# A minibinder against a Planctomycetota methyltransferase domain protein

Target sequence: MQPRELLRLWDEAESIWSQRQDDDAFHGYVSADFEAIHHSLRKLRKRTHTFLEWGSGLGVVAIMASRLGFDAYGIEVEPELVALADELAERFAATPTFAVGSFIPDDFDEQLANGDEFHKTVVTDRDAYGELDMELRDFDLVYAYPWPEEHGVFRNIVRTCGAKHTLLLRYDAREGLTLSRPAKNRPEASR

Starting binder, 63 residues: MSEEEELMRELLKIYQRYGQGISAAEAARKIKKILGVKFDFTEEEEKEYVEEVLERARRFFRR

The target is a methyltransferase domain protein from Planctomycetota. Every structure and binding outcome here comes from computation, and none is measured.

The site has two main parts. A target helix presents His39, Ser40 and Leu44 among the basic residues Arg42, Lys43, Lys46 and Arg47. Beside it, the target's strands offer the nonpolar side chains of Leu167, Leu177 and Leu179. All three binder helices reach the target helix, while the binder loop between helices 2 and 3 runs along a strand and hydrogen-bonds to its backbone.

Each step makes substitutions in the reference, the best binder so far, and is compared with it.

## Helix 2 and the basic target helix

Step 1 combines A25S, K33E and I34L in helix 2. Binder Ala25 and Lys33 have no lasting target contact, while the backbone of Ile34 hydrogen-bonds to target His39. In our computational screen, the set is predicted to weaken binding, so the starting design remains the reference.

The new Ser25 and Glu33 stay out of contact, and Leu34 only grazes target His39 and Lys43. Binder Leu35 also loses target Leu44, and binder Arg56 loses its hydrogen bond to the backbone of target Lys46. Helix 2 may sit differently, though no single substitution can be blamed.

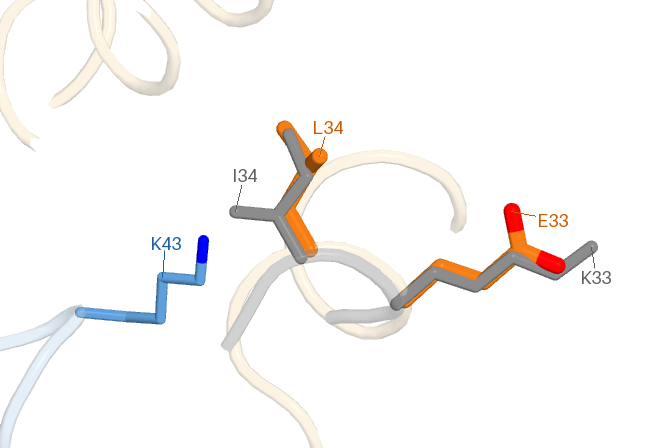
I34L and K33E near target Lys43, with old side chains in gray, new ones in orange and target residues in blue. Each close-up shows one of several predicted models, with close polar atoms joined by dashes; only those that persist from model to model count as bonds in the text.

Step 2 makes L35A in helix 2, with E48Y and E52Y in helix 3. Binder Leu35 rests against target Lys43 and Leu44, and its backbone hydrogen-bonds to target Ser40. Binder Glu48 has no regular partner, while Glu52 forms salt bridges with target Arg47 and Arg181. Seemingly, the variant's predicted affinity is far below that of the reference, and it is dropped.

No reliable bound arrangement emerges, so there are no new contacts to read. Removing both a nonpolar contact and a charge partner is a plausible cause.

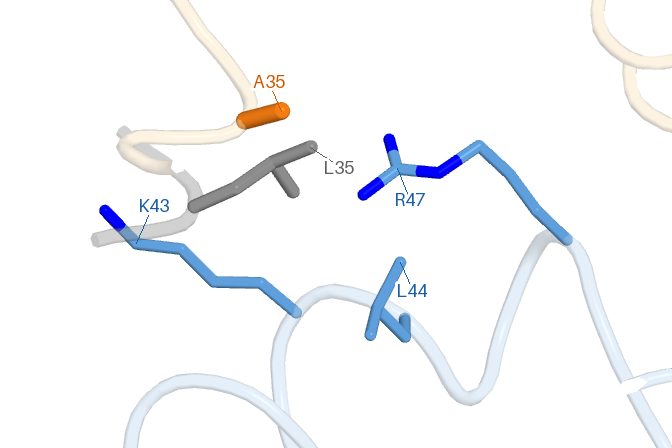
L35A beside target Lys43, Leu44 and Arg47.

Step 3 joins L35A to E45P and E48Q in helix 3. Binder Leu35 lies against target Lys43 and Leu44, binder Glu45 just brushes target Arg181 and Ala183, and binder Glu48 is unengaged. The short version for this trio: binding is predicted to be much worse, and the reference stands.

Again the binder cannot be placed with confidence. Suspicion falls on L35A, shared with step 2, since alanine cannot fill the space of a leucine. Proline could also disturb helix 3.

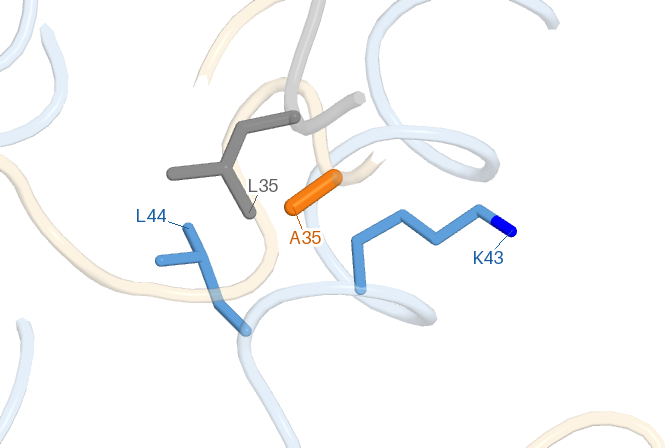
L35A near target Lys43 and Leu44, with the variant laid onto the earlier design's pose.

## Helix 3 and the adjoining loop

Step 4 is E45Q alone, changing the helix 3 glutamate that skims target Arg181 and Ala183. Predicted affinity after E45Q stands above that of the reference, and the variant takes its place.

Binder Gln45 now leans on target Asn185. Glutamine keeps the length of glutamate without its charge, and may settle more readily against this neutral, polar neighbor.

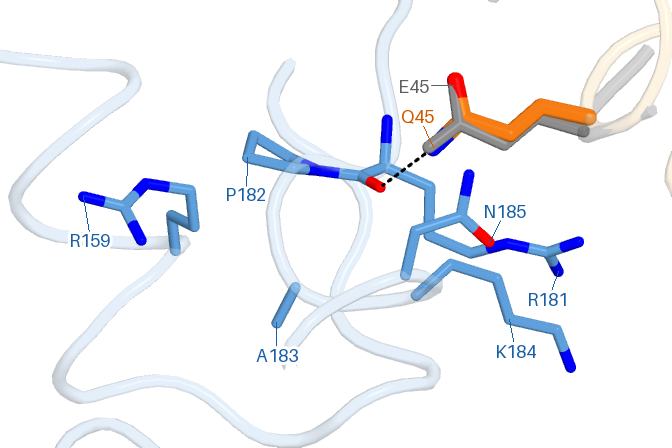
E45Q with target Arg159 and the stretch from Arg181 to Asn185.

Step 5 makes F41M in the loop, with Q45E and R56D in helix 3. Binder Phe41 lies against target Ser180 and Arg181, and binder Gln45 against target Asn185. Binder Arg56 hydrogen-bonds to the backbone of target Lys46 and lies alongside target Arg47. Together the substitutions boost computed affinity, and all three are carried forward, which undoes step 4.

Binder Met41 touches target Leu179 as well as Ser180 and Arg181. The restored Glu45 forms a salt bridge with target Arg159 and contacts target Arg181, while binder Asp56 forms a salt bridge with target Arg47. Replacing a like charge with an opposite one is an appealing explanation, and flexible methionine may also help, but neither is tested alone.

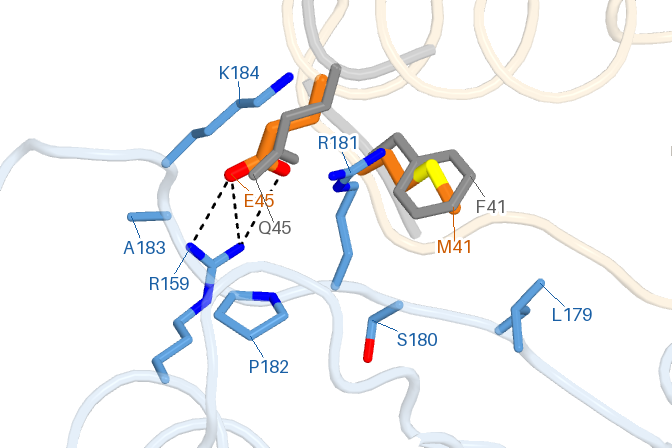
F41M and Q45E with target Arg159 and the stretch from Leu179 to Lys184.

Step 6 places E43P at the start of helix 3, where binder Glu43 has no persistent target contact. In our screen, E43P is predicted to leave binding about unchanged, and it is not kept.

Binder Pro43 is likewise out of contact, although binder Asp40 gains packing against target Arg155. Proline is often tolerated in the first turn of a helix, which may account for its small effect.

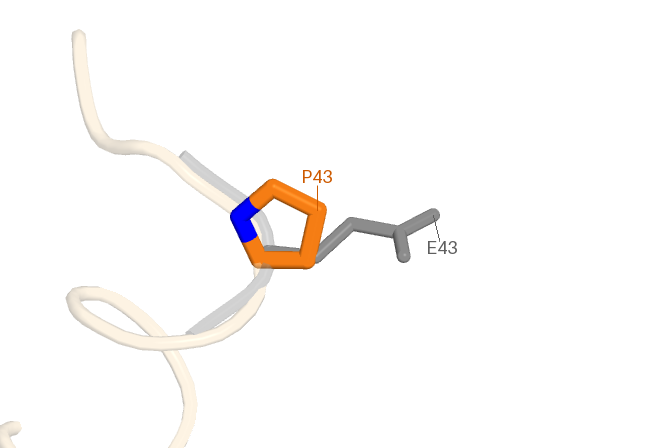
E43P, with no target residue close enough to be drawn.

Step 7 combines V37A in the loop with V53L and F60I in helix 3. Binder Val37 sits on target Leu177 and Leu179, binder Val53 meets target Arg47, and binder Phe60 has no stable contact. The variant's modelled affinity appears lower than that of the reference, which is retained.

Binder Ala37 reaches only target Leu177, and binder Met41 also loses target Leu179. The new Leu53 still meets target Arg47, and Ile60 remains free. Binder Glu45 gains a hydrogen bond to target Asn185, and binder Glu48 a salt bridge with target Lys184. Thinner coverage of target Leu179 may outweigh these polar gains, though the other two substitutions could contribute.

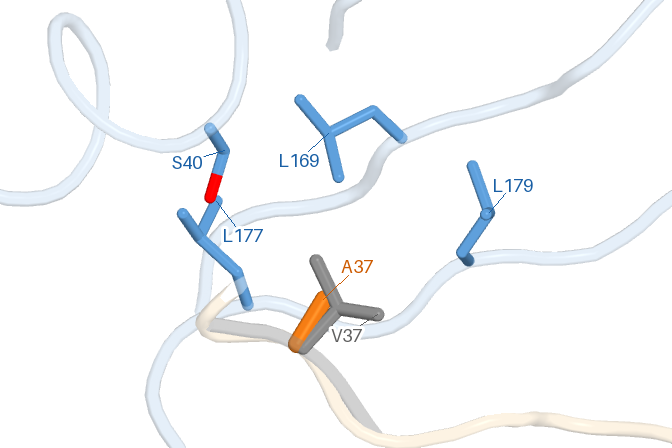
V37A among target Ser40, Leu169, Leu177 and Leu179.

## Helical positions outside the contact surface

Step 8 makes R62S near the end of helix 3, where binder Arg62 holds no lasting contact with the target. The short version for R62S: essentially no change in predicted binding. The reference stays.

Binder Ser62 does not engage the target either, so the interface probably has little use for this side chain.

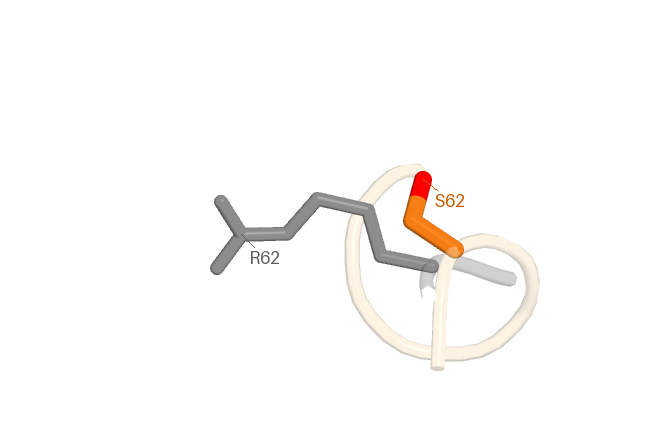
R62S, with no target residue near enough to show.

Step 9 makes K30F in helix 2, replacing a lysine that has no regular target partner. Computed affinity after K30F stands about level with that of the reference, and the substitution is set aside.

Binder Phe30 finds no partner, although binder Glu48 now rests against target Lys184. An aromatic ring presumably adds little without a target surface to cover.

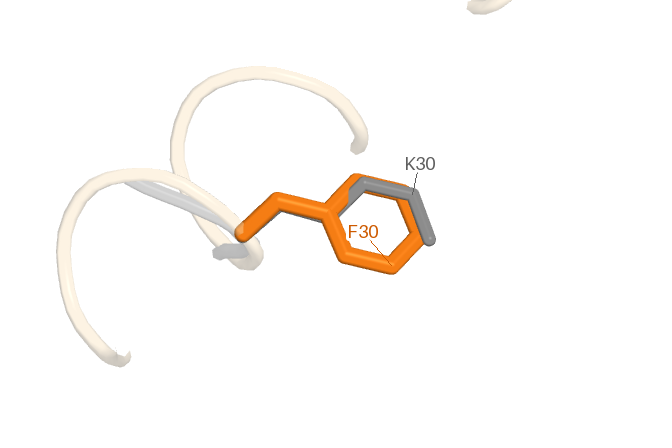
K30F, with no target residue within drawing range.

Step 10 makes one substitution in each helix: G19A, K32E and R62S. None of the old residues is in sustained contact with the target. The combination is predicted to boost affinity, and it becomes the reference.

The new side chains also stay off the target. Elsewhere, the backbone of binder Gly36 gains a hydrogen bond to target Ser40, binder Lys38 loses one to the backbone of target Glu175, and binder Met41 leaves target Leu179. These mixed shifts do not clearly explain the gain. R62S alone is neutral in step 8, which points toward the other two substitutions or the combination. Alanine may stabilize helix 1, and added negative charge may suit the basic site.

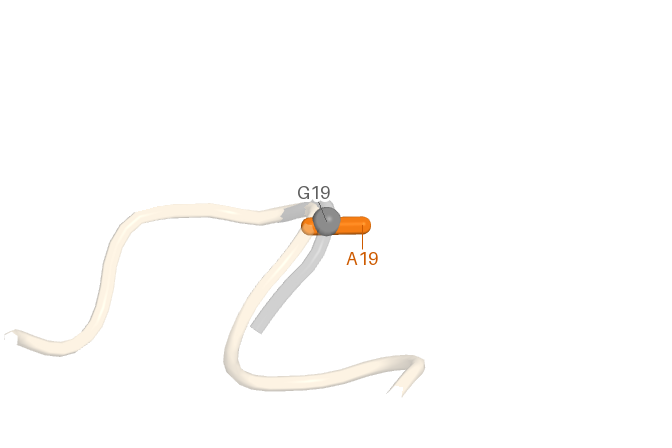
G19A, with no target residue close enough to appear.

## The strand-pairing loop and its flanks

Step 11 changes the loop with K38G, F39Y and M41F. Binder Lys38 pairs backbone to backbone with target Leu177 and Leu179, binder Phe39 covers target Leu179, and binder Met41 touches target Ser180. In our screen, the set is predicted to weaken binding greatly, and it is discarded.

Binder Gly38 keeps the backbone bonds, Tyr39 still covers target Leu179, and the restored Phe41 contacts target Leu179, Ser180 and Arg181. However, binder Ile34 loses its bond to target His39, and binder Leu35 loses target Leu44. The loop's own contacts do not explain so large a drop. Glycine may loosen the loop, or the added hydroxyl may fit poorly and shift helix 2.

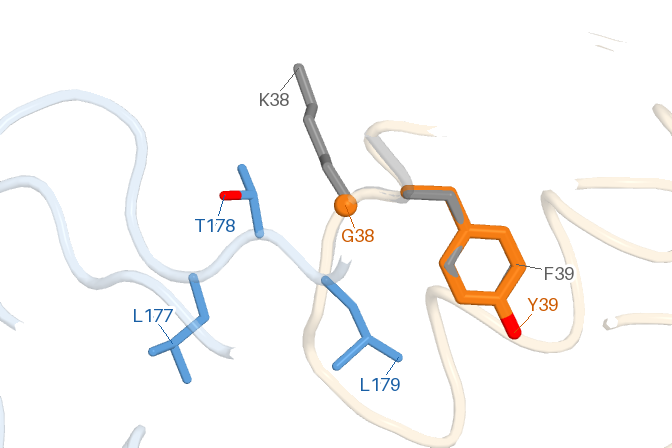
K38G and F39Y along target Leu177, Thr178 and Leu179.

Step 12 brings together E4Y in helix 1, M41W in the loop and Y49D in helix 3. Binder Glu4 touches target Lys46, binder Met41 touches target Ser180, and binder Tyr49 spans target Leu167, Leu179 and Arg181. Seemingly, this variant's computed affinity is far lower, so the reference is unchanged.

Binder Tyr4 keeps the contact with target Lys46, but Trp41 hardly reaches target Leu179 and Ser180. Binder Asp49 leaves the leucines for a salt bridge with target Lys184. Binder Leu35 loses target Leu44, and binder Glu52 and Val53 both lose target Arg47. A small charged residue is probably a poor replacement for a ring over nonpolar surface, and tryptophan's bulk may add to the disruption.

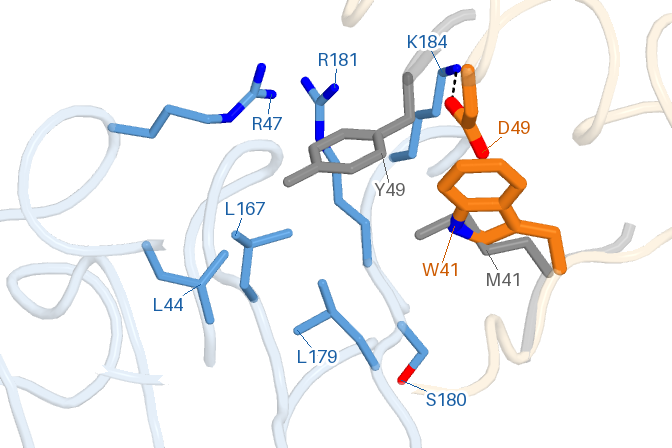
Y49D and M41W with target residues including Leu167, Leu179, Ser180, Arg181 and Lys184.

Step 13 makes L35K in helix 2, M41I in the loop and D56E in helix 3. Binder Leu35 contacts target Ser40, Lys43 and Leu44, binder Met41 meets target Ser180, and binder Asp56 pairs with target Arg47. The short version for these three: much worse binding is expected, and none is kept.

The prediction yields no trustworthy placement. Lysine at binder position 35 would bring a positive charge to a nonpolar spot ringed by basic residues. That reading fits both L35A variants, although all three carry other substitutions.

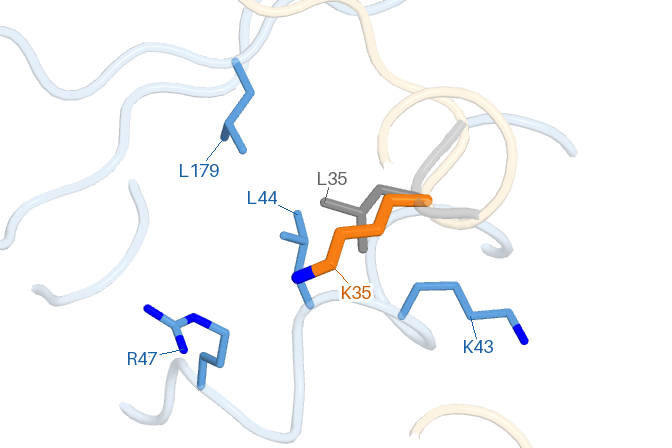
L35K among target Lys43, Leu44, Arg47 and Leu179.

Step 14 combines E10M in helix 1 with K38E and F39S in the loop. Binder Glu10 lightly brushes target Lys43, binder Lys38 pairs with the backbone of target Leu177 and Leu179, and binder Phe39 lies on target Leu179. Predicted affinity after these substitutions stands far below that of the reference, which is retained.

The bound geometry is too uncertain to assign contacts. Serine removes a ring that covers target Leu179 and may brace the loop, a plausible cause that cannot be separated from the two charge changes.

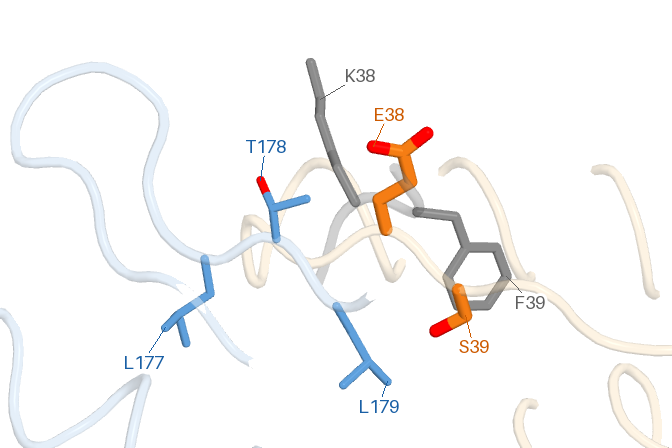
K38E and F39S beside target Leu177, Thr178 and Leu179.

Step 15 combines E10K in helix 1 with G36T and V37S in the loop. Binder Glu10 grazes target Lys43, the backbone of binder Gly36 bonds to target Ser40, and binder Val37 rests on target Leu177 and Leu179. The substitutions severely compromise predicted affinity and are not carried forward.

No dependable complex is obtained. Threonine may resist a turn that glycine allows, serine would cover the leucines poorly, and lysine may be repelled by target Lys43.

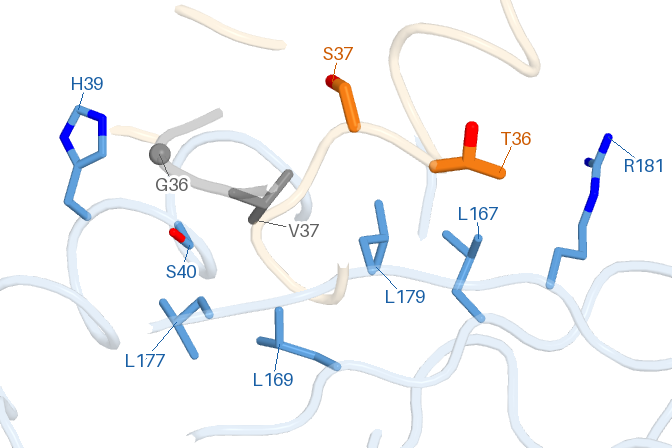
V37S and G36T near target His39, Ser40, Leu177 and Leu179, with the variant laid onto the earlier design's pose.

## The whole interface

The best design overall comes from step 10. It differs from the start by G19A, K32E, F41M, R56D and R62S, has a confidently modelled interface, and is predicted to bind far better.

Final binder: MSEEEELMRELLKIYQRYAQGISAAEAARKIEKILGVKFDMTEEEEKEYVEEVLEDARRFFSR

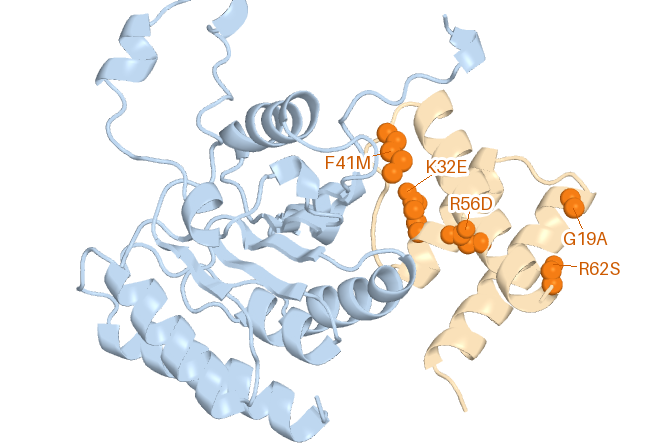
The final complex, with the target in pale blue, the binder in pale orange and side chains that differ from the start as orange spheres.

The predictions favor a nonpolar center. Binder Leu35 lies against target Lys43 and Leu44, while binder Val37, Phe39 and Tyr49 together cover target Leu167, Leu177 and Leu179. Backbone hydrogen bonds align this center: binder residues 34 to 36 reach target His39 and Ser40, and binder Lys38 and Asp40 pair with the target strand. The favored loop has glycine at 36 and methionine at 41, though neither is tested in isolation.

Around the center, the predictions favor acidic side chains facing the target's arginines. Binder Glu3 pairs with target Arg42, binder Asp40 with target Arg155 and Arg170, binder Glu52 with target Arg47 and Arg181, and binder Asp56 with target Arg47. Binder positions 30, 43 and 62 tolerate the single substitutions tried.

The cautions all come from combined substitutions. They argue against small or charged residues at binder positions 35 and 49, small or polar ones at 37 and 39, and extensive changes to the strand-pairing loop. New salt bridges at the edge are not predicted to make up for lost coverage of the target's leucines.